# Design review: an antibody Fv against a DUF1330 protein

The target was a DUF1330 domain-containing protein from Planktomarina temperata.

Target sequence: MPKGYILSAHRSEANAAKKAAYNLLARDALKLAGGQVIVMAKPGSNLSVRENGIEQSTVIIKFQSYELALAAYESPQYQEALAALDGGADRDVRIFEGL

Starting Fv, with the heavy and light chains each numbered sequentially: VH: EVQLVQSGAEVKKPGASVKVSCKASGYTITDYFMYWVRQAPGQGLEWIGEINTRIGKANFNEKFKSRATLTVDTSTSTAYLELSSLRSEDTAVYYCARGAVGGYWGQGTLVTVSS VL: DIQMTQSPSSLSASVGDRVTITCKASQNIDAVLAWFQQKPGKAPKGLIYSASTLHSGVPSRFSGSGSGTDFTLTISSLQPEDFATYYCQQLDYNTITFGQGTKVEIK

This is the structural model for those sequences.
Amino acid sequence: MPKGYILSAHRSEANAAKKAAYNLLARDALKLAGGQVIVMAKPGSNLSVRENGIEQSTVIIKFQSYELALAAYESPQYQEALAALDGGADRDVRIFEGL
Amino acid sequence: EVQLVQSGAEVKKPGASVKVSCKASGYTITDYFMYWVRQAPGQGLEWIGEINTRIGKANFNEKFKSRATLTVDTSTSTAYLELSSLRSEDTAVYYCARGAVGGYWGQGTLVTVSS
Amino acid sequence: DIQMTQSPSSLSASVGDRVTITCKASQNIDAVLAWFQQKPGKAPKGLIYSASTLHSGVPSRFSGSGSGTDFTLTISSLQPEDFATYYCQQLDYNTITFGQGTKVEIK
Repeated sequence: MPKGYILSAHRSEANAAKKAAYNLLARDALKLAGGQVIVMAKPGSNLSVRENGIEQSTVIIKFQSYELALAAYESPQYQEALAALDGGADRDVRIFEGL
Repeated sequence: EVQLVQSGAEVKKPGASVKVSCKASGYTITDYFMYWVRQAPGQGLEWIGEINTRIGKANFNEKFKSRATLTVDTSTSTAYLELSSLRSEDTAVYYCARGAVGGYWGQGTLVTVSS
Repeated sequence: DIQMTQSPSSLSASVGDRVTITCKASQNIDAVLAWFQQKPGKAPKGLIYSASTLHSGVPSRFSGSGSGTDFTLTISSLQPEDFATYYCQQLDYNTITFGQGTKVEIK
């Protein structure tokens, strides 16, 4: 069965306090929805960029299906986390199906 | 409003098992993770593990992984911690807590392990 | 494993004193740090999350600061009800780790 994925790639350094408030809520929200973090890449450590890539935090979360990945983003618990983020991050967020 | 009410104190012998209950009210138990933390007498807080109450999947502090079981009964809105092969160093107050941000804690359950 | 080290382990202070407690992480935890207060015989109570955000109903004399590895809890003017043990806590994706605690006693 094809899996579902959420990619989050930051475009700039996030507001530290708002990102922390988001992370605290999002961890449980995404896990509650069946998500598994499979990539957590940080600049200066385990991240390299090419072309016009932006050297900022990158996270990939795997779900058992594309529909579950979509539902996770829309879940009340995740939306609470997004509210806590409160514009504190500029992210390229993509939700997609694997092969 | 939100309340977590735990089962009463237990006295156990080494090698036995204990099962602590945590009844949730004031919210839907499957909307939040349940965390379990313990505190030995005169010591600090120690995380035991957590359970995804929607799917029943648990994650543990490696120290407890071989001996701890976390379950949830959604029909009774009750979470459970079972700890097996008890030792005297397992004497502690055991707490359940809802979500790291929410700050809702059970009242604690004293488990005493003695010969 | 992320280790959290608090200092001091205990302190004595008078009502009205400014009290500072520190917490060091063994690796960068950004600002994903909480502070808890615990009185004898009671469950812990959340004070601060995300390093610097006060929980609802927490008096403004409590403040938190820091990011990365070094964090501080400050009580600007110590009150009688503030005598307690304080714990820092980090949460990463897979684990939760507490500091060993700082006991604040009345002088």

All structures and binding effects described here were computed, and none was measured.

## Step 1: light Ser50 and Tyr93

The binder received leucine in place of light Ser50 and glutamate in place of light Tyr93, and its predicted affinity fell sharply. In the starting design, Ser50 had rested against target Ala20 and Ala21, hydrogen bonding to the latter's backbone. Tyr93 had lain across target Lys31, Val37 and Met40.

The variant could not be placed reliably on the target, so its contacts were unknown. Leucine may have crowded a tight spot, or glutamate may have suited a largely nonpolar patch poorly. The starting design remained the template, the best design so far and the base for further swaps.

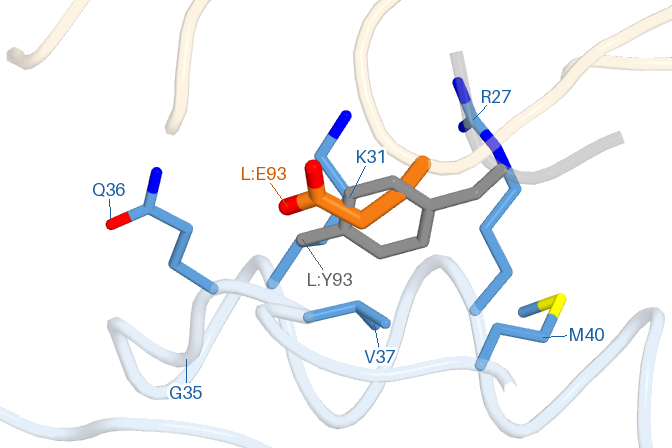
Glutamate in place of light Tyr93 near target Lys31, Val37 and Met40, with the old side chain gray, the new one orange and target residues blue. Throughout, dashed lines are the polar contacts of just the one model drawn; the description keeps to bonds found in a majority of the models.

## Step 2: light Tyr93

Tryptophan in place of light Tyr93 seemed not to matter for predicted binding. The backbone of this CDR-L3 residue still hydrogen bonded to target Arg27 and Lys31. The larger ring added packing against target Arg27, Leu30 and Gln36, but gave up Met40 and a hydrogen bond to the Val37 backbone. Gains and losses plausibly cancelled, and the template kept tyrosine.

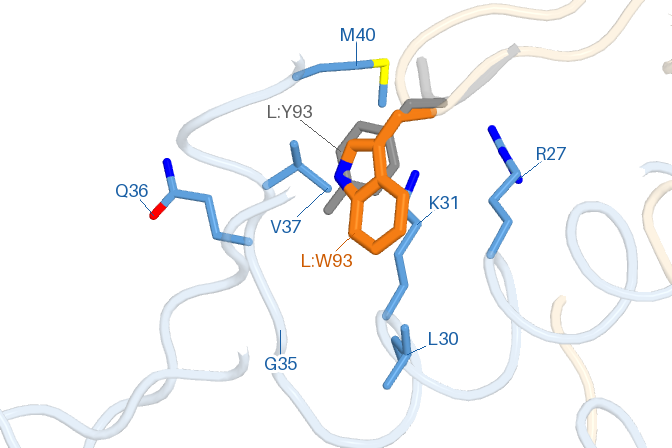
Tryptophan in place of light Tyr93, with target Arg27, Leu30, Lys31 and Val37.

## Step 3: heavy Arg54 and light Tyr93

With glutamine in place of heavy Arg54 and serine in place of light Tyr93, modelled binding was weaker than for the template. Glutamine leaned on target Leu32 as arginine had. Serine kept only a backbone hydrogen bond to target Lys31 and contact with Val37. Losing the broad aromatic surface was the likelier cause, though neither swap was tested alone. Both were dropped.

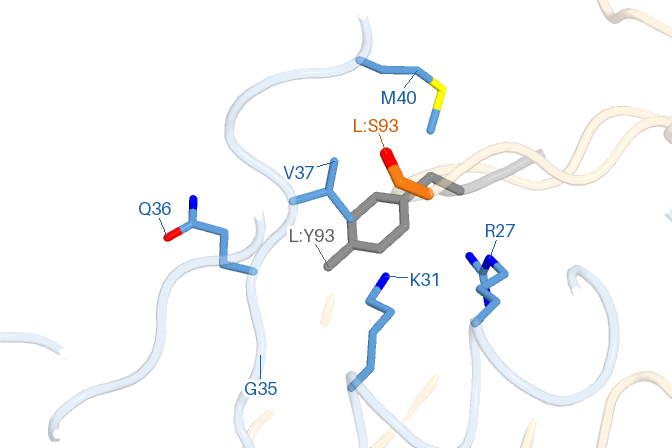
Serine in place of light Tyr93, with target Lys31, Val37 and Met40.

## Step 4: light Val32 and Asp92

Isoleucine went in place of light Val32 and glutamine in place of light Asp92, and computed affinity fell. Isoleucine met the same target residues as valine, Ala20 and Leu24, so its extra carbon found no new partner. The backbone of Asp92 had hydrogen bonded to target Arg27, whereas glutamine made no lasting contact. Since a main-chain bond was lost, the loop may have shifted. The template was unchanged.

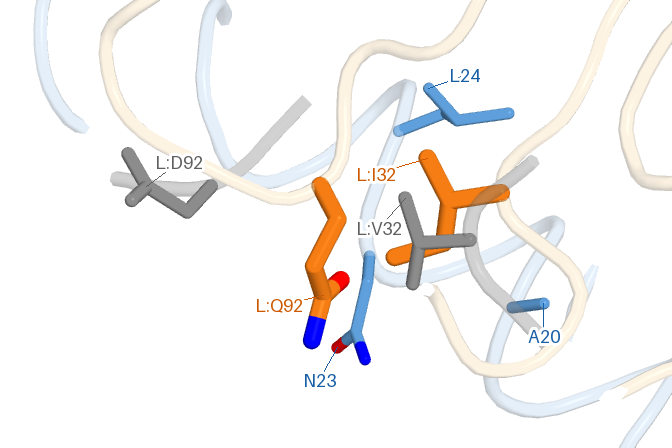
Isoleucine in place of light Val32 and glutamine in place of light Asp92, with target Ala20, Asn23 and Leu24.

## Step 5: heavy Gly99 and light Asp92

Tyrosines in place of heavy Gly99 and light Asp92 appeared to hurt predicted binding severely. Gly99, in CDR-H3, had only grazed target Asp28, while Asp92 had bonded to neighbouring Arg27. No dependable model of the new complex emerged. A ring may not have fitted where glycine sat, but the damage could not be assigned to either swap, and neither was kept.

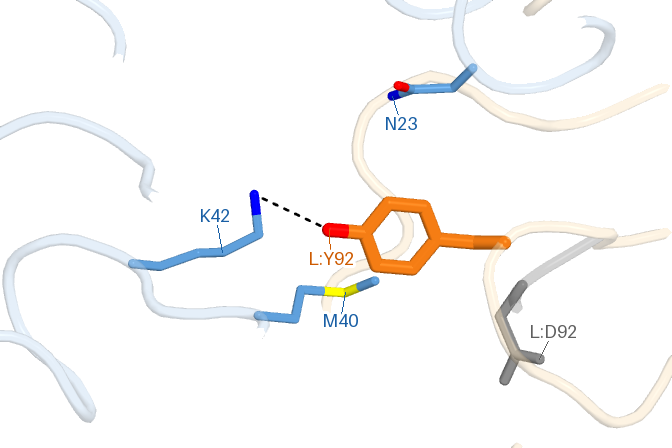
Tyrosine in place of light Asp92, with target Asn23, Met40 and Lys42.

## Step 6: heavy Ile55

With leucine in place of heavy Ile55, predicted binding was stronger than for the template. Isoleucine at this CDR-H2 position had made no consistent contact, while leucine brushed target Lys31, Leu32 and Gly34 at the end of a helix. Light Tyr93 also gained packing against target Arg27. Moving the side chain's branch one carbon outward may have eased the fit without adding bulk. This variant became the template.

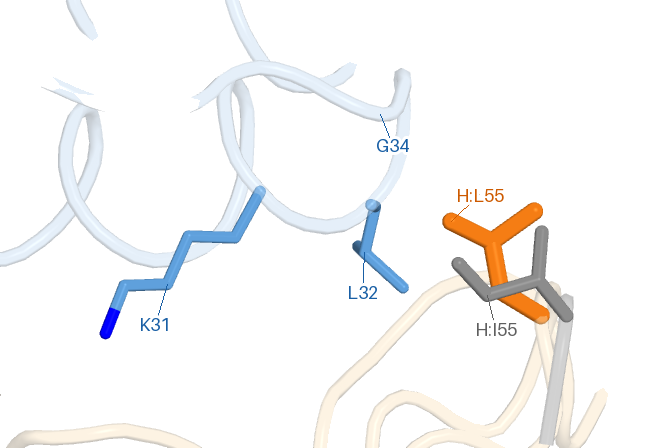
Leucine in place of heavy Ile55, with target Lys31, Leu32 and Gly34.

## Step 7: heavy Asn52 and light Leu91

The binder was given threonine in place of heavy Asn52 and tryptophan in place of light Leu91, and its expected affinity dropped. Threonine stayed against target Leu32 but lacked asparagine's hydrogen bond to the Lys31 backbone. Tryptophan gained a backbone bond to target Arg27 and lost contact with Leu24.

Heavy Glu50 gained packing on target Lys31, but heavy Phe33 left Leu32, and heavy Tyr35 lost its hydrogen bonds to Arg27 and Asp28. Disruption of this central polar network probably outweighed the gains. Both swaps were discarded.

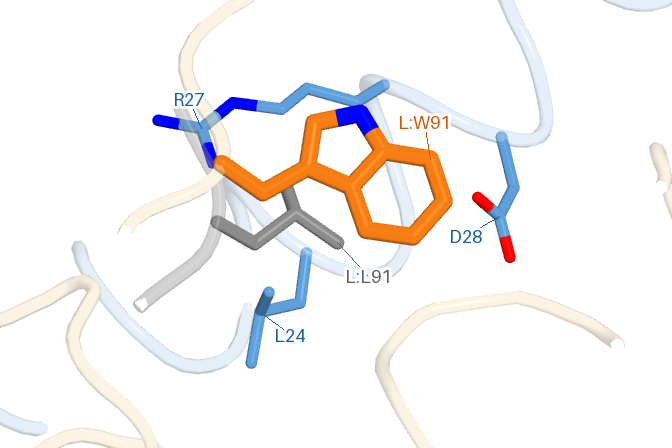
Tryptophan in place of light Leu91, with target Leu24, Arg27 and Asp28.

## Step 8: heavy Thr53

Isoleucine in place of heavy Thr53 looked very damaging to modelled binding. Threonine had been in marginal contact with target Leu32, and isoleucine held no stable contact, while heavy Asn52 gained a hydrogen bond to the Leu32 backbone. These small changes did not explain so large a loss. Threonine's hydroxyl or smaller size may have supported the shape of CDR-H2, and the template retained it.

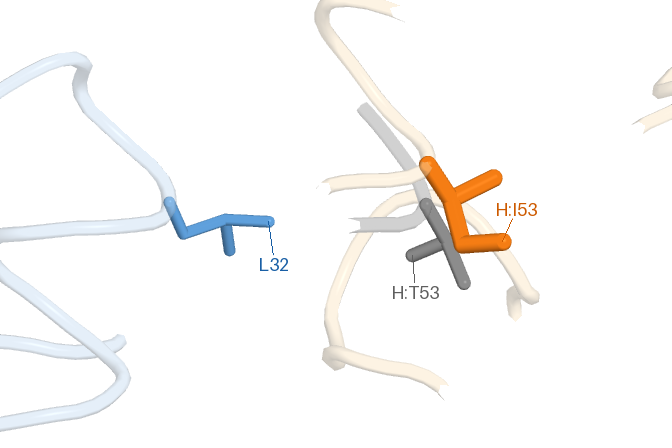
Isoleucine in place of heavy Thr53, with target Leu32.

## Step 9: heavy Arg54 and light Asn94

With glutamine in place of heavy Arg54 and serine in place of light Asn94, computed binding was weaker than for the template. Glutamine still met target Leu32, and serine skimmed target Arg27 and Lys31 as asparagine had, so the contacts offered no explanation. Glutamine at heavy 54 had now appeared in two weakened pairs, which cast suspicion on it without isolating it. Neither swap was carried forward.

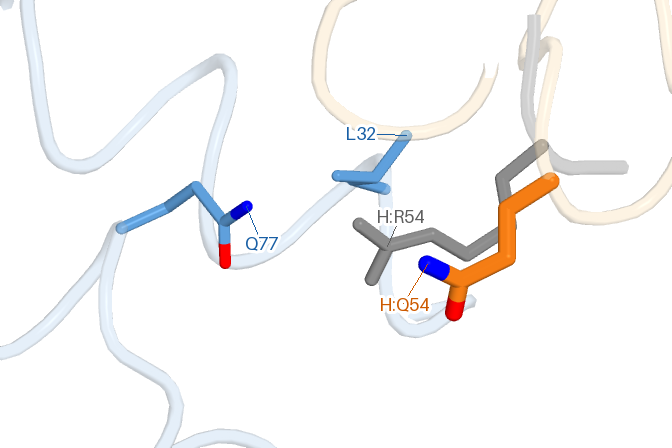
Glutamine in place of heavy Arg54, with target Leu32 and Gln77.

## Step 10: heavy Phe33

Leucine was put in place of heavy Phe33, and predicted affinity rose. This CDR-H1 side chain covered target Asp28, Lys31 and Leu32 both before and after. Around it, heavy Tyr35 gained packing on target Asp28, heavy Asn52 gained a hydrogen bond to the target Leu32 backbone, and heavy Asp31 bonded to target Gln77 through its backbone instead of its side chain. The smaller hydrophobic residue may have let its neighbours settle closer to the helix. Leucine joined the template.

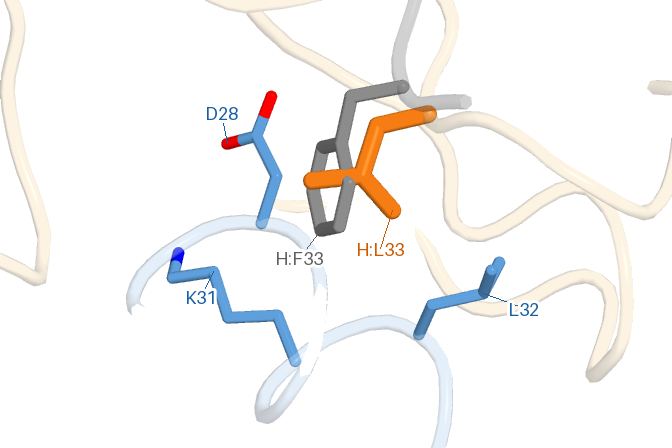
Leucine in place of heavy Phe33, with target Asp28, Lys31 and Leu32.

## Step 11: light Tyr93 and Thr95

Tryptophan in place of light Tyr93, together with glycine in place of light Thr95, seemed to help predicted binding. Tryptophan kept the backbone bonds to target Arg27 and Lys31. It traded tyrosine's hydrogen bond to the target Gly35 backbone for added packing on Leu30, Gly35 and Gln36. Glycine, like threonine, hardly reached target Arg27.

Tryptophan alone had been neutral in step 2, so glycine may have freed the loop to seat the ring, although the heavy chain had also changed since then. Both swaps entered the template.

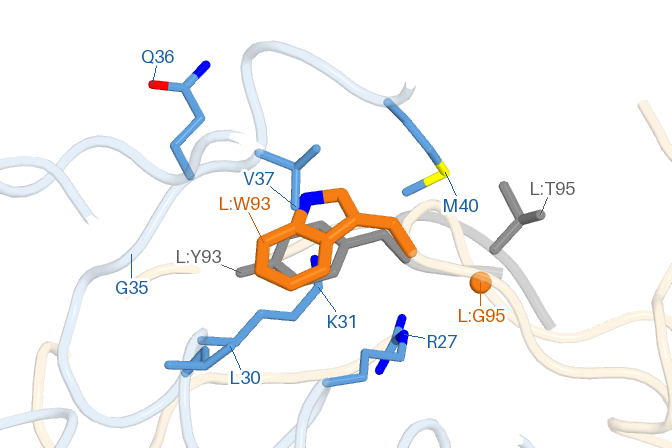
Tryptophan in place of light Tyr93 and glycine in place of light Thr95, with target Arg27, Leu30, Lys31 and Gly35 to Val37.

## Step 12: light Leu91

With valine in place of light Leu91, modelled binding was about the same as for the template. The shorter side chain still reached target Leu24 and Arg27. Heavy Ala100 gained a backbone hydrogen bond to target Asp28, while light Val32 lost touch with Leu24. Either compact aliphatic residue apparently served here, and leucine stayed.

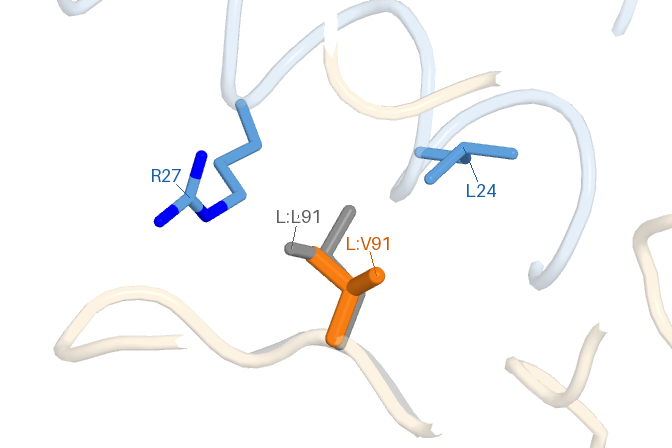
Valine in place of light Leu91, with target Leu24 and Arg27.

## Step 13: light Leu91 and Asp92

The binder took glutamate in place of light Leu91 and tryptophan in place of light Asp92, and its computed affinity declined. Glutamate formed a salt bridge with target Arg27 but sat near the like charge of Asp28, and heavy Glu50 lost its own bridge to Arg27. Tryptophan kept the backbone bond to that arginine and reached target Met40.

Some contacts appeared elsewhere, but light Val32 came away from target Ala20 and Leu24. The new acid may simply have displaced an existing salt bridge while adding repulsion, though tryptophan's share was unknown. The pair was set aside.

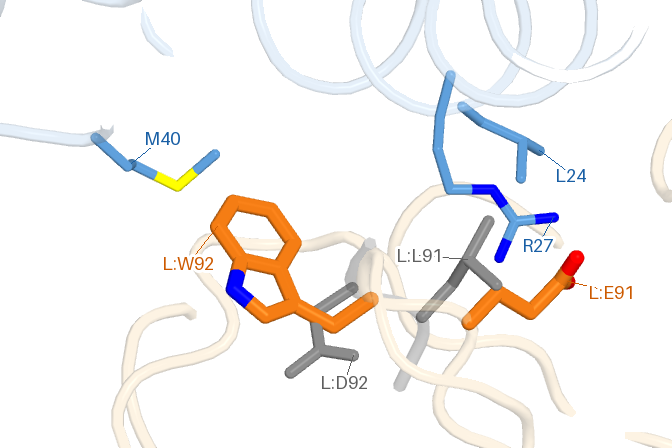
Glutamate in place of light Leu91 and tryptophan in place of light Asp92, with target Leu24, Arg27 and Met40.

## Step 14: light Thr53

Tyrosine in place of light Thr53 made no evident difference to predicted binding. Threonine in CDR-L2 had no regular partner on the target, whereas the longer ring reached Ala17 and Ala21. Touching two small side chains at the rim was apparently not enough, and the template stood.

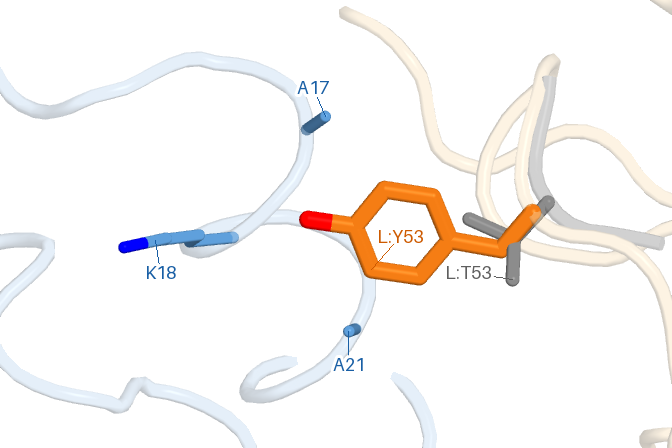
Tyrosine in place of light Thr53, with target Ala17, Lys18 and Ala21.

## Step 15: light Ala31

With glycine in place of light Ala31, expected binding roughly matched the template's. Alanine had lightly touched target Ala16 and Ala20, and glycine grazed only Ala20. Light Ser50 lost its hydrogen bond to the target Ala21 backbone, and light Leu91 lost contact with target Leu24, suggesting that neither interaction was essential. Alanine was retained.

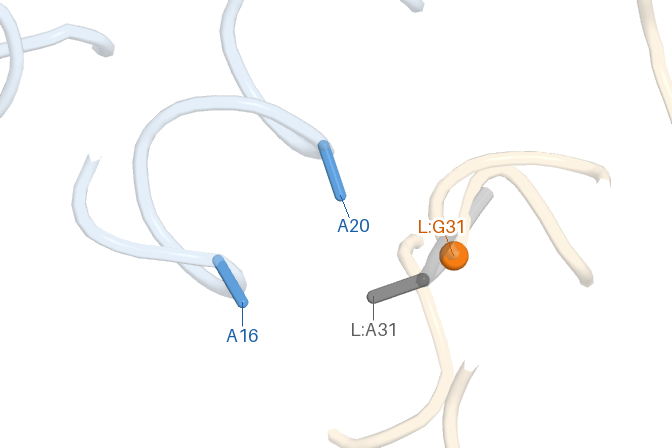
Glycine in place of light Ala31, with target Ala16 and Ala20.

## Step 16: heavy Val101 and light Thr53

Lysine went in place of heavy Val101 and tyrosine in place of light Thr53, and predicted affinity increased. Valine had rested on target Leu24, while lysine lay against Leu25, presumably through its hydrocarbon stem, and formed no salt bridge. Tyrosine again covered target Ala17 and Ala21, now also hydrogen bonding to the Ala17 backbone.

Heavy Ala100 gained a backbone bond to target Asp28, and the light Ser50 hydrogen bond moved from target Ala21 to Ala20. Light Val32 and Leu91 lost contact with target Ala20 and Leu24, respectively. Tyrosine alone had been neutral on this template, so the gain probably came from lysine or from the two swaps reseating the helix together. Both were kept.

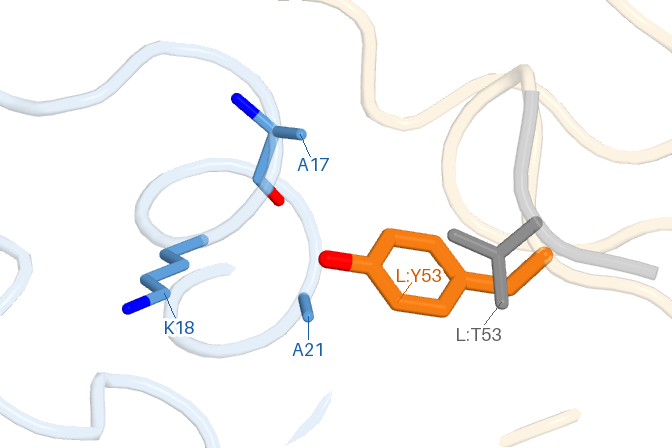
Tyrosine in place of light Thr53, shown with target Ala17, Lys18 and Ala21.

## What the predictions favored

The best design came from step 16, and its predicted binding was far better than at the start. It carried heavy Leu33, Leu55 and Lys101 with light Tyr53, Trp93 and Gly95.

Final sequence: VH: EVQLVQSGAEVKKPGASVKVSCKASGYTITDYLMYWVRQAPGQGLEWIGEINTRLGKANFNEKFKSRATLTVDTSTSTAYLELSSLRSEDTAVYYCARGAKGGYWGQGTLVTVSS VL: DIQMTQSPSSLSASVGDRVTITCKASQNIDAVLAWFQQKPGKAPKGLIYSASYLHSGVPSRFSGSGSGTDFTLTISSLQPEDFATYYCQQLDWNGITFGQGTKVEIK

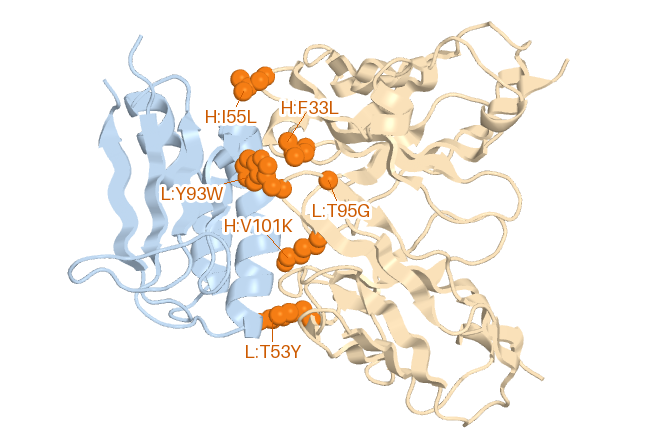
The final complex, with the target pale blue, the binder pale orange and side chains that differ from the start as orange spheres.

The confidently modelled interface centred on the target's helical Arg27, Asp28, Lys31 and Leu32. The predictions favored keeping their polar partners: an acid at heavy 50 bridging Arg27 and Lys31, heavy Tyr35 bonding to Asp28, and heavy Asn52 bonding to the target backbone. The main chain of light 92 and 93 also held Arg27.

Around that core, the models preferred leucine at heavy 33 and 55, the only swaps that helped singly. They favored a compact aliphatic residue at light 91 and a broad aromatic at light 93, best as tryptophan with glycine at light 95. Toward target Ala17 to Leu25, they favored heavy Lys101 paired with light Tyr53.

The clearest predicted liability was isoleucine at heavy 53. Others appeared only in pairs and were less certain: bulk at heavy 99 or light 50, serine or glutamate at light 93, tryptophan or glutamate at light 91, and replacement of heavy Asn52, heavy Arg54 or light Asp92. Overall, the predictions favored side chains that refined the fit along the helix while leaving its polar network intact.